Nanobody design against an acyl carrier protein

Target, an acyl carrier protein from the PVC group: MMTVRCRLQEVFRKVFDDPTLQLTDDLSMANFEDWDSVATVQLVLAAEAEFGVRFSMDEVAGIQSAPKFLALIEGCLS

Starting nanobody, numbered sequentially along the chain: DVQLQASGGGSVQAGGSLRLSCVASQNIDRYDPMGWYRQVPGSQRERVALIFGSSTRYAGSVEGRFTISRDNAKNSIYLQMNNLKPEDSAVYYCRAWLDKSYWGQGTQVTVSS

Here is the predicted structure of the unmutated complex.
Amino acid sequence: MMTVRCRLQEVFRKVFDDPTLQLTDDLSMANFEDWDSVATVQLVLAAEAEFGVRFSMDEVAGIQSAPKFLALIEGCLS
Amino acid sequence: DVQLQASGGGSVQAGGSLRLSCVASQNIDRYDPMGWYRQVPGSQRERVALIFGSSTRYAGSVEGRFTISRDNAKNSIYLQMNNLKPEDSAVYYCRAWLDKSYWGQGTQVTVSS
């Protein structure tokens, strides 16, 4: 079974079309040029499909880094 | 290590109210998910409420009766429990997701008919 982190990493790899992308603690909108507001929407939709969850607009506004996104997903699944 | 200190449990009659508090030992960011869980003997812990930013999520069995809130200045979350029922009797735990998941010690809530 893949971990939640590994599954989210695959979501990022698909959205950014980069099979070597690593979901590091430093990955954020602030330091990853390709992660803009359009990519955020794509990441959210893909994560909703992958994990079977739905995020509110306020939750989406808080998704600005991989660690926060991962924590939110884990909170929704437990 | 982060420590979460839960308090506010006690015994009340059905229809009563209690307010639980959970204080973290270090700063909690607004977008660190935090939540309340409960457990009766012999069962798994079940999620009661989750807060992330200003968004809140509740188990269906408590919606409309329980309210989770956060005070980041005090590194705390709360659970206001109204119209308590015997079915709400459990040990209540707070949880925070930071670099990993942390649990507080439990606080017992007992609701008598």
């Amino acid at each position: 079974m893949m971990t939640v982190r590994c599954r989210l990493q695959e979501v990022f790899r698909k959205v950014f079309d980069d099979p070597t992308l690593q979901l590091t603690d430093d990955l954020s909108m602030a330091n990853f040029e390709d992660w803009d507001s359009v990519a955020t929407v794509q990441l959210v939709l893909a994560a909703e499909a992958e994990f079977g969850v739905r995020f509110s607009m306020d939750e989406v506004a808080g998704i600005q880094s991989a660690p926060k996104f991962l924590a939110l997903i884990e909170g929704c699944l437990s | 290590d982060v420590q979460l200190q839960a308090s506010g449990g006690g015994s009340v009659q059905a229809g009563g109210s209690l307010r639980l508090s959970c204080v973290a030992s270090q700063n909690i960011d607004r977008y660190d998910p935090m939540g309340w869980y409960r457990q009766v003997p012999g069962s798994q812990r079940e999620r009661v409420a989750l807060i992330f930013g200003s968004s809140t999520r509740y188990a269906g069995s408590v919606e409309g009766r329980f309210t989770i809130s956060r005070d980041n200045a005090k590194n705390s979350i709360y659970l206001q429990m109204n119209n308590l029922k015997p079915e709400d009797s459990a040990v209540y735990y707070c949880r925070a997701w930071l670099d990993k998941s942390y649990w507080g010690q439990g606080t017992q809530v007992t609701v008598s008919s």

All structures and outcomes here reflect a computed view of the interface, not laboratory measurements.

Round 1. Applied to the starting binder, P33V+R57W was predicted to be highly detrimental to binding. In the binder's CDR1, P33 had rested against target A71 and L72. In CDR2, R57 had formed a salt bridge with target E59, hydrogen-bonded to the backbone of target R54 and touched target C76. The variant could not be placed reliably. Losing arginine's charge may have mattered, but the two swaps could not be separated.

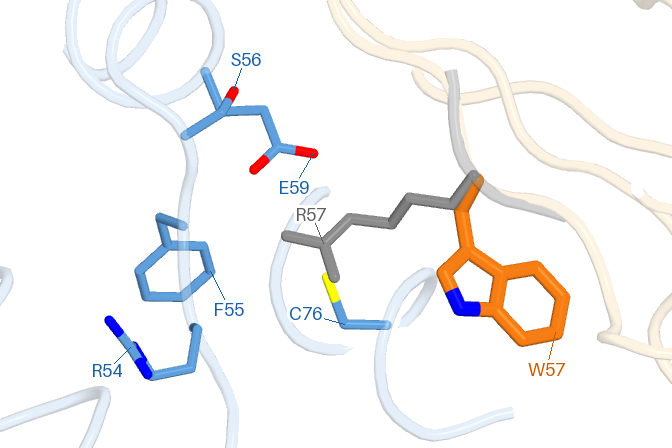
R57W laid onto the earlier pose near target R54, E59 and C76, with the old side chain gray, the new one orange and target residues blue. Each close-up shows one of several predicted models, with close polar atoms joined by dashes; some don't hold up in repeat predictions, and the text doesn't count them.

Round 2. With F52L, the complex seemed far more loosely bound in the prediction. The binder's F52, in CDR2, had lain across target E59, G62 and L72, and no dependable arrangement emerged with leucine. Glycine leaves room for a flat ring to approach the backbone, and a shorter, branched side chain probably covered that patch poorly.

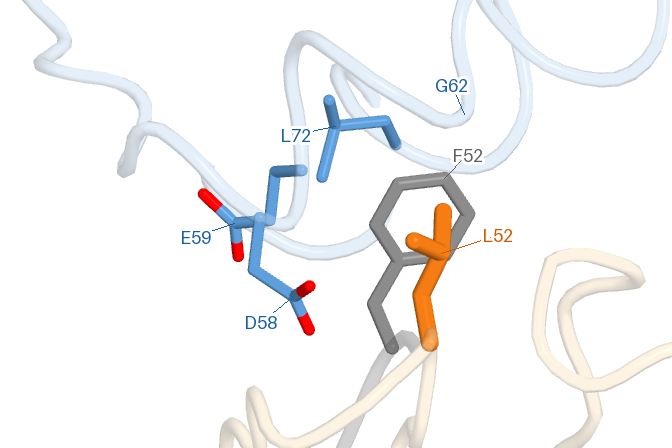
F52L beside target E59, G62 and L72.

Round 3. With R95L in place, the binder was predicted to underperform the incumbent, still the starting design, by a wide margin. Its R95, at the base of CDR3, had hydrogen-bonded to target S78. Leucine cannot make that bond, although the variant's position was too uncertain to show whether this was the cause.

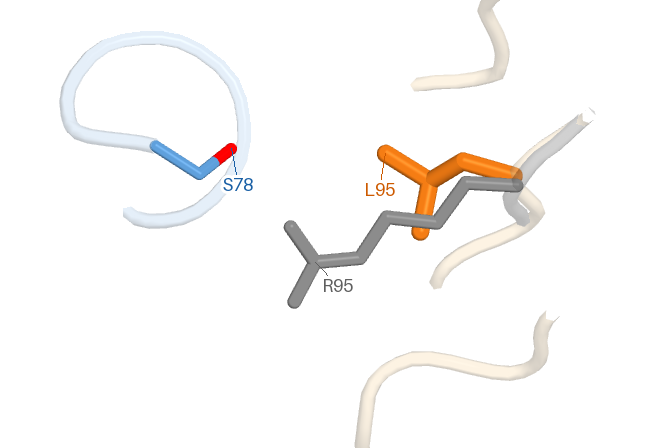
R95L laid onto the earlier pose near target S78.

Round 4. S55M was predicted to be very damaging to binding. The binder's S55, in CDR2, had hydrogen-bonded to target D58 through its backbone, and had both touched and hydrogen-bonded to target E59. The variant found no clear placement. A small hydroxyl side chain plausibly suited this acidic spot better than a long, nonpolar one.

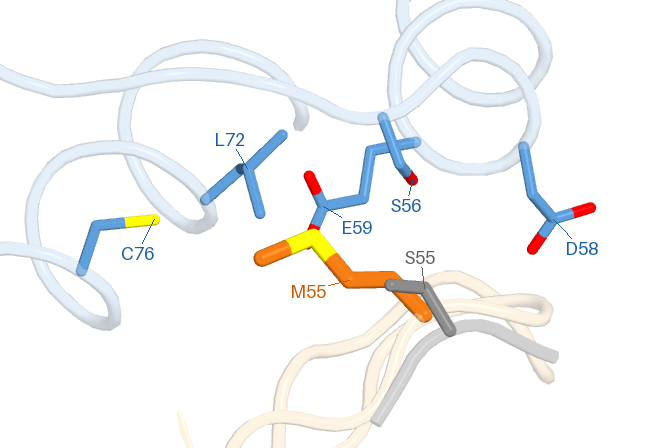
S55M laid onto the earlier pose near target D58 and E59.

Round 5. With W97Y, the modelled complex seemed more loosely bound. The binder's W97, in CDR3, had covered target A71 and G75, while the tyrosine variant's position was uncertain. Tyrosine is still aromatic, but its hydroxyl may have been unwelcome against these small helix residues.

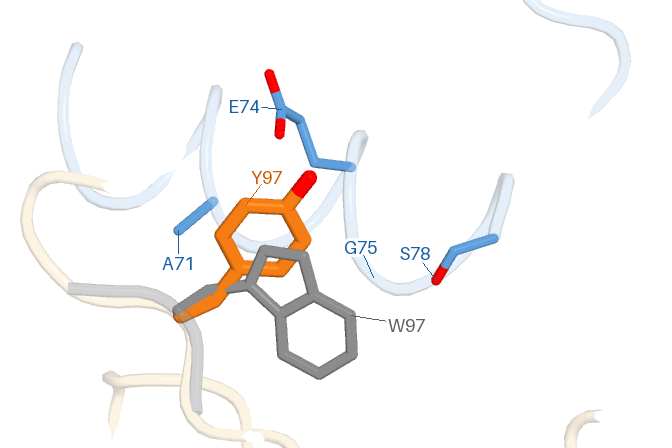
W97Y laid onto the earlier pose near target A71, E74 and G75.

Round 6. With R57P in place, the binder fell far behind the incumbent in predicted binding. Proline could supply neither arginine's salt bridge to target E59 nor its hydrogen bond to the target R54 backbone, and it may also have strained the binder's backbone. No trustworthy complex was obtained.

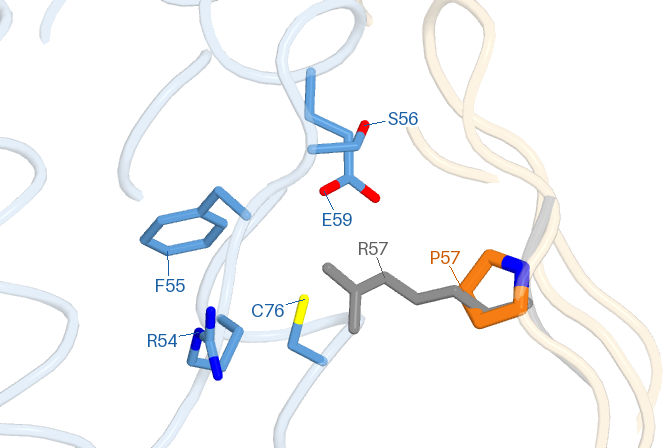
R57P laid onto the earlier pose near target R54, E59 and C76.

Round 7. F52G was predicted to harm binding severely. It removed the whole binder side chain that had covered target E59, G62 and L72, and the variant did not settle into a clear position. Together with the leucine result, this suggested that the site needed the breadth of the ring.

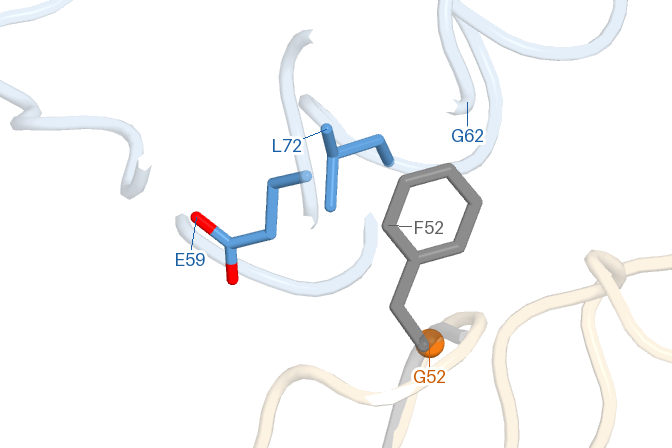
F52G laid onto the earlier pose near target E59, G62 and L72.

Round 8. With D32W, the complex seemed much more tightly bound in the prediction. The binder's D32, in CDR1, had formed a salt bridge with target K68. Tryptophan instead lay against target P67, K68 and A71, and binder S54 also came to rest against target D58. Burying a proline, an alanine and the carbon chain of a lysine was probably worth more than the charge pair, especially as binder D29 still paired with target K68. This variant became the incumbent.

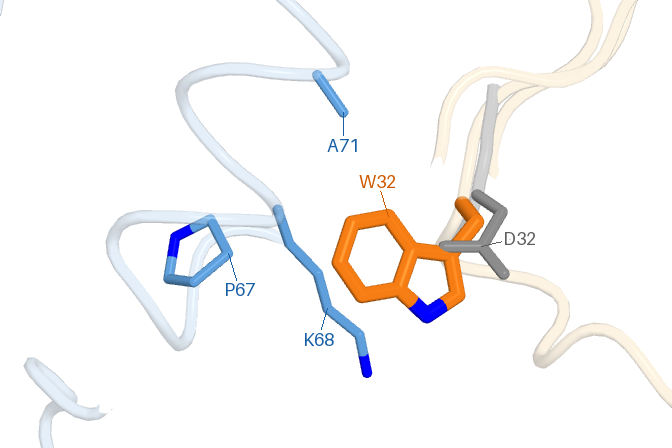
D32W beside target P67, K68 and A71.

Round 9. With R95W in place, the binder was predicted to do far worse than the new incumbent. By now its R95 only grazed target S78, yet the tryptophan variant could not be positioned with confidence. So slight a contact did not explain the loss. Since leucine had also fared badly, arginine may have been supporting the binder's own structure.

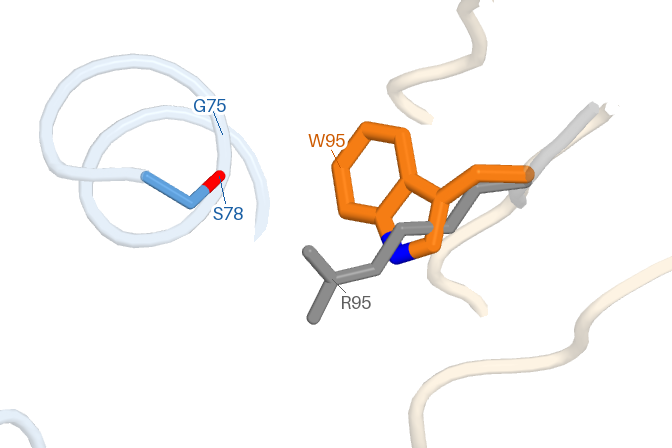
R95W laid onto the earlier pose near target G75 and S78.

Round 10. D29E+P33I, both in CDR1, was predicted to be strongly detrimental to binding. The binder's D29 had paired with target K68, and its P33 had touched target A71 and L72. No reliable placement remained. Glutamate kept the charge with a longer reach, while isoleucine gave up proline's backbone rigidity. Either could have been responsible.

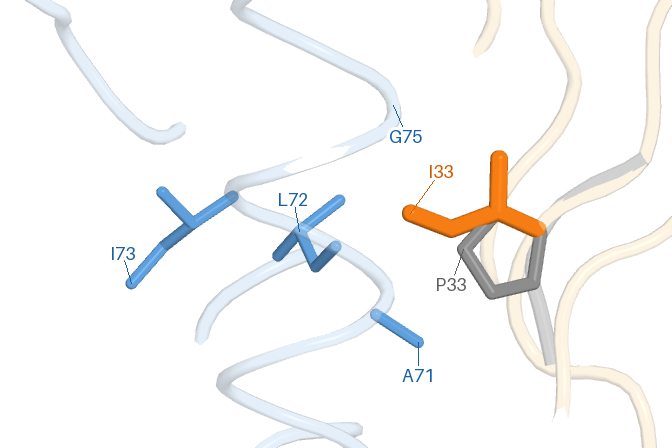
P33I laid onto the earlier pose near target A71 and L72.

Round 11. With Y31Q, the predicted complex seemed much looser. The binder's Y31, in CDR1, had leaned on target G62 and K68, and the glutamine variant's arrangement was unresolved. A flexible amide was probably a poor substitute for a ring lying against glycine and the stem of a lysine.

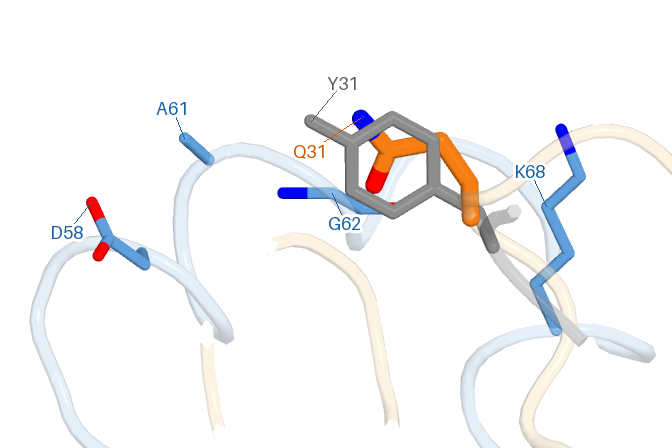
Y31Q beside target D58, G62 and K68.

Round 12. With R57K+W97T in place, the binder trailed the incumbent badly in predicted binding. Lysine kept the charge that binder R57 had offered target E59, but not its forked hydrogen-bonding group. Threonine removed the binder ring that had covered target A71, E74 and G75. With no dependable complex, the loss could not be divided between them.

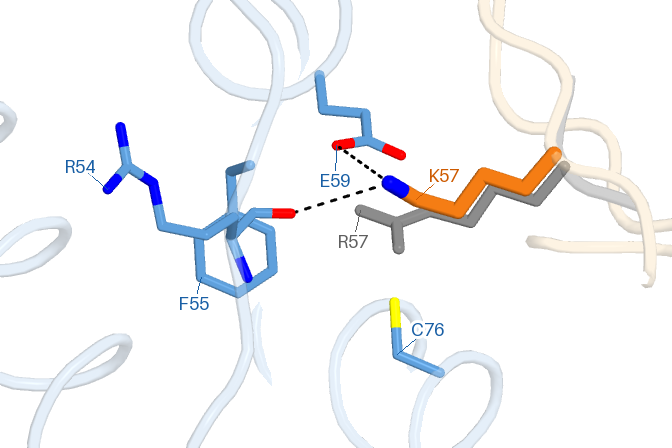
R57K beside target R54, E59 and C76.

Round 13. R57K alone was predicted to be highly unfavorable for binding. Lysine retained the salt bridge to target E59 and the contact with target C76, but lost the hydrogen bond to the target R54 backbone. Elsewhere, binder Y31 and the binder S54 backbone gained hydrogen bonds to target D58, while binder P33 lost touch with target L72. Positive charge was apparently not enough, and arginine's ability to reach the target's acid and backbone together seemed important.

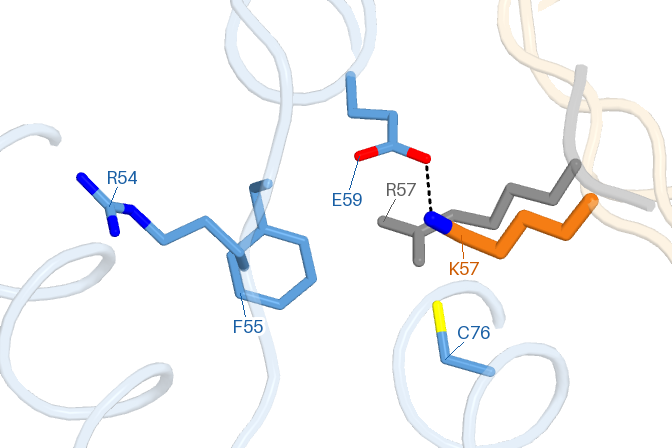
R57K as a lone swap beside target R54, E59 and C76.

Round 14. With S54P+K100R, the modelled complex seemed more tightly bound. In the binder's CDR2, proline rested against target D58 as serine had. In CDR3, neither lysine nor arginine at position 100 touched the target consistently. The contacts therefore did not explain the gain. Proline may have stiffened its loop, but neither swap was tested alone. Both were carried into the new incumbent.

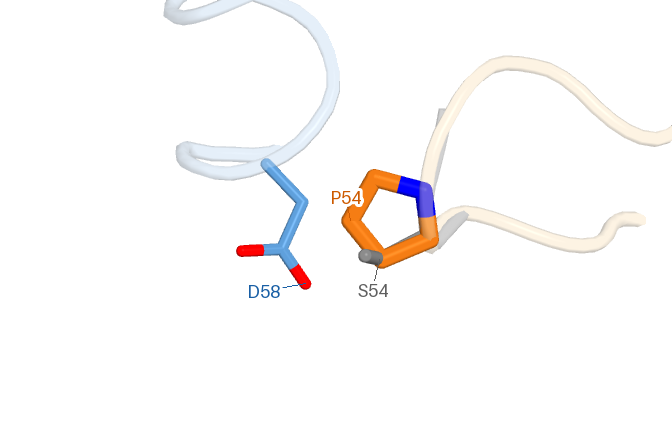
S54P beside target D58.

Round 15. With L50Q in place, the binder was predicted to underperform the incumbent considerably. Its L50, in CDR2, had touched target G75 and C76, whereas glutamine reached only G75. Binder Y37 also lost its hydrogen bond to target S78, and binder R57 its contact with target C76. A polar group in this nonpolar spot seemed to unsettle the neighboring contacts.

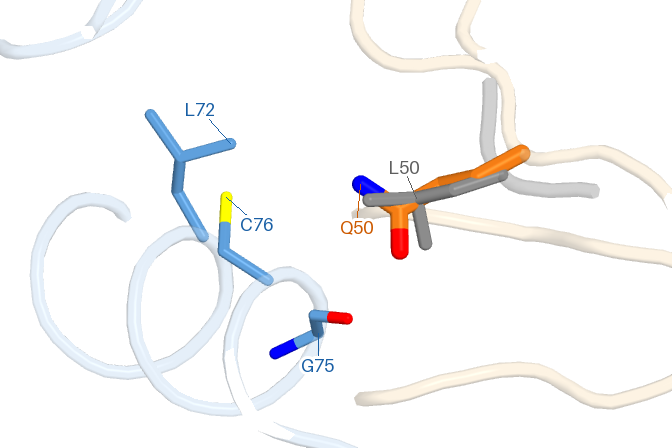
L50Q beside target L72, G75 and C76.

Round 16. Y31F was predicted to be detrimental to binding. The binder's phenylalanine lay against target G62 and K68 just as tyrosine had, so the contacts did not account for the decline. The hydroxyl may have contributed through nearby target D58, with which it could form a hydrogen bond.

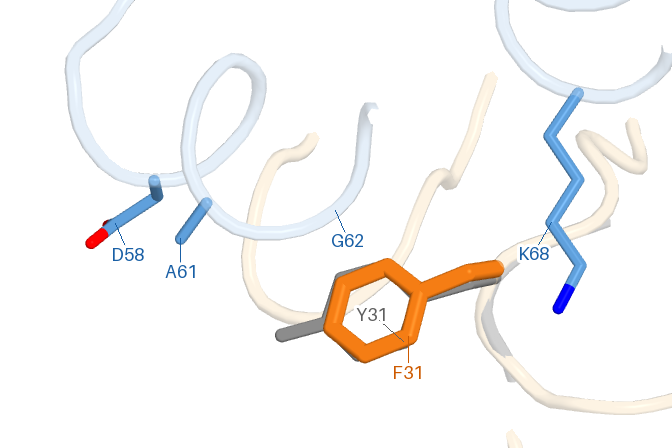
Y31F beside target D58, G62 and K68.

Round 17. With W97F, the complex seemed more tightly bound in the prediction. Phenylalanine kept the binder's contacts with target A71 and G75 and also touched target E74, though tryptophan had sometimes done so too. Given the earlier tyrosine result, a compact ring with no polar group probably fitted this helix face best. The variant became the incumbent.

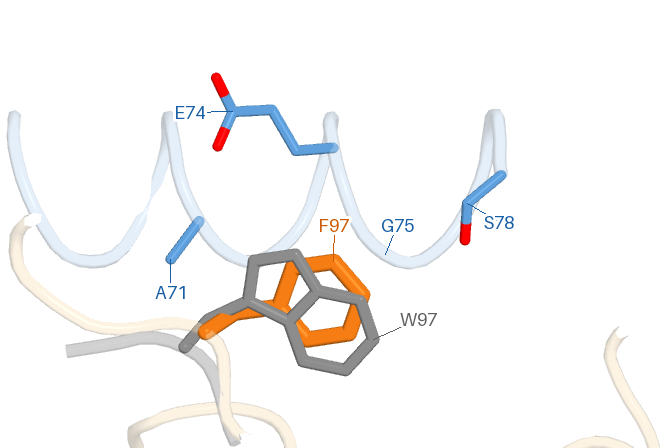
W97F beside target A71, E74 and G75.

Round 18. With L50T+F97G in place, the binder was predicted to fall far short of the incumbent. The swaps shortened the binder side chain touching target G75 and deleted the ring covering target A71, E74 and G75. The variant could not be seated reliably. Lost nonpolar coverage was a likely reason, though each swap's share was unknown.

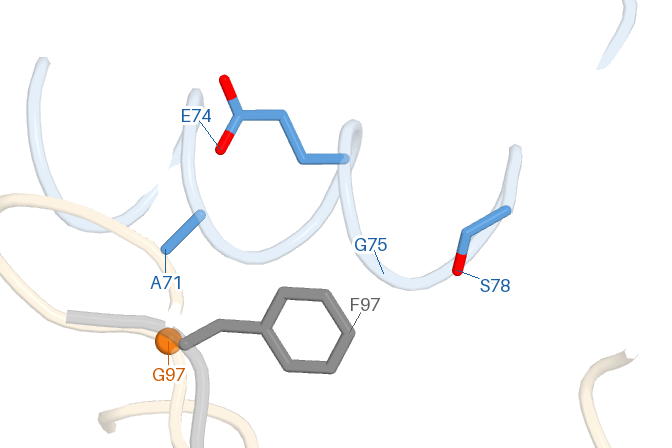
F97G laid onto the earlier pose near target A71, E74 and G75.

Round 19. W32Q was predicted to weaken binding. The binder's tryptophan had spanned target P67, K68 and A71, while glutamine made no lasting contact with the target. This supported the inference that the benefit in round 8 came from the large ring, beyond any effect of removing aspartate.

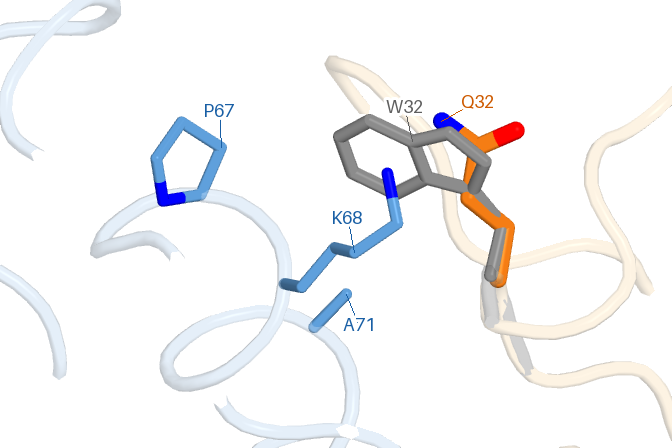
W32Q beside target P67, K68 and A71.

The best design overall was the incumbent from round 17, carrying D32W+S54P+W97F+K100R. It was predicted to bind far better than the starting nanobody, and its interface was modelled with confidence.

Final nanobody: DVQLQASGGGSVQAGGSLRLSCVASQNIDRYWPMGWYRQVPGSQRERVALIFGPSTRYAGSVEGRFTISRDNAKNSIYLQMNNLKPEDSAVYYCRAFLDRSYWGQGTQVTVSS

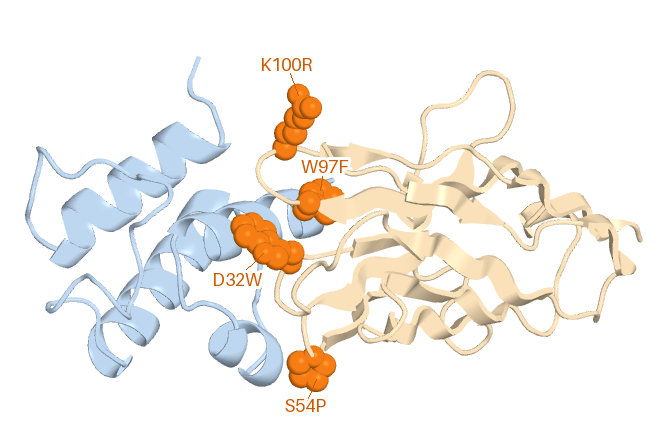
The whole final complex, with the target pale blue, the binder pale orange and the side chains that differ from the start as orange spheres.

For this target, the predictions favored aromatic side chains over the small residues of its helices. These were binder W32 on target P67, K68 and A71; binder Y31 on target G62 and K68; binder F52 on target E59, G62 and L72; and binder F97 on target A71, E74 and G75. Ring type mattered, with tyrosine preferred at binder position 31 and phenylalanine at 97. Nonpolar leucine was favored at binder position 50, next to target G75.

Around target E59, the predictions favored the binder's small, polar S55 and its R57, which also reached the target R54 backbone. Binder R95 was best kept despite its marginal contact. Binder D29 and P33 were changed only in combinations, all of which fared badly, and P54 and R100 were supported only as a pair. In the binder's framework, Y37 hydrogen-bonded to target S78 and R47 to the backbone of target G75, C76 and S78, but neither was tested.

The predictions argued against trading the binder's interface rings for non-aromatic side chains, putting a polar residue at 50 or a long nonpolar one at 55, and replacing R57, even with lysine.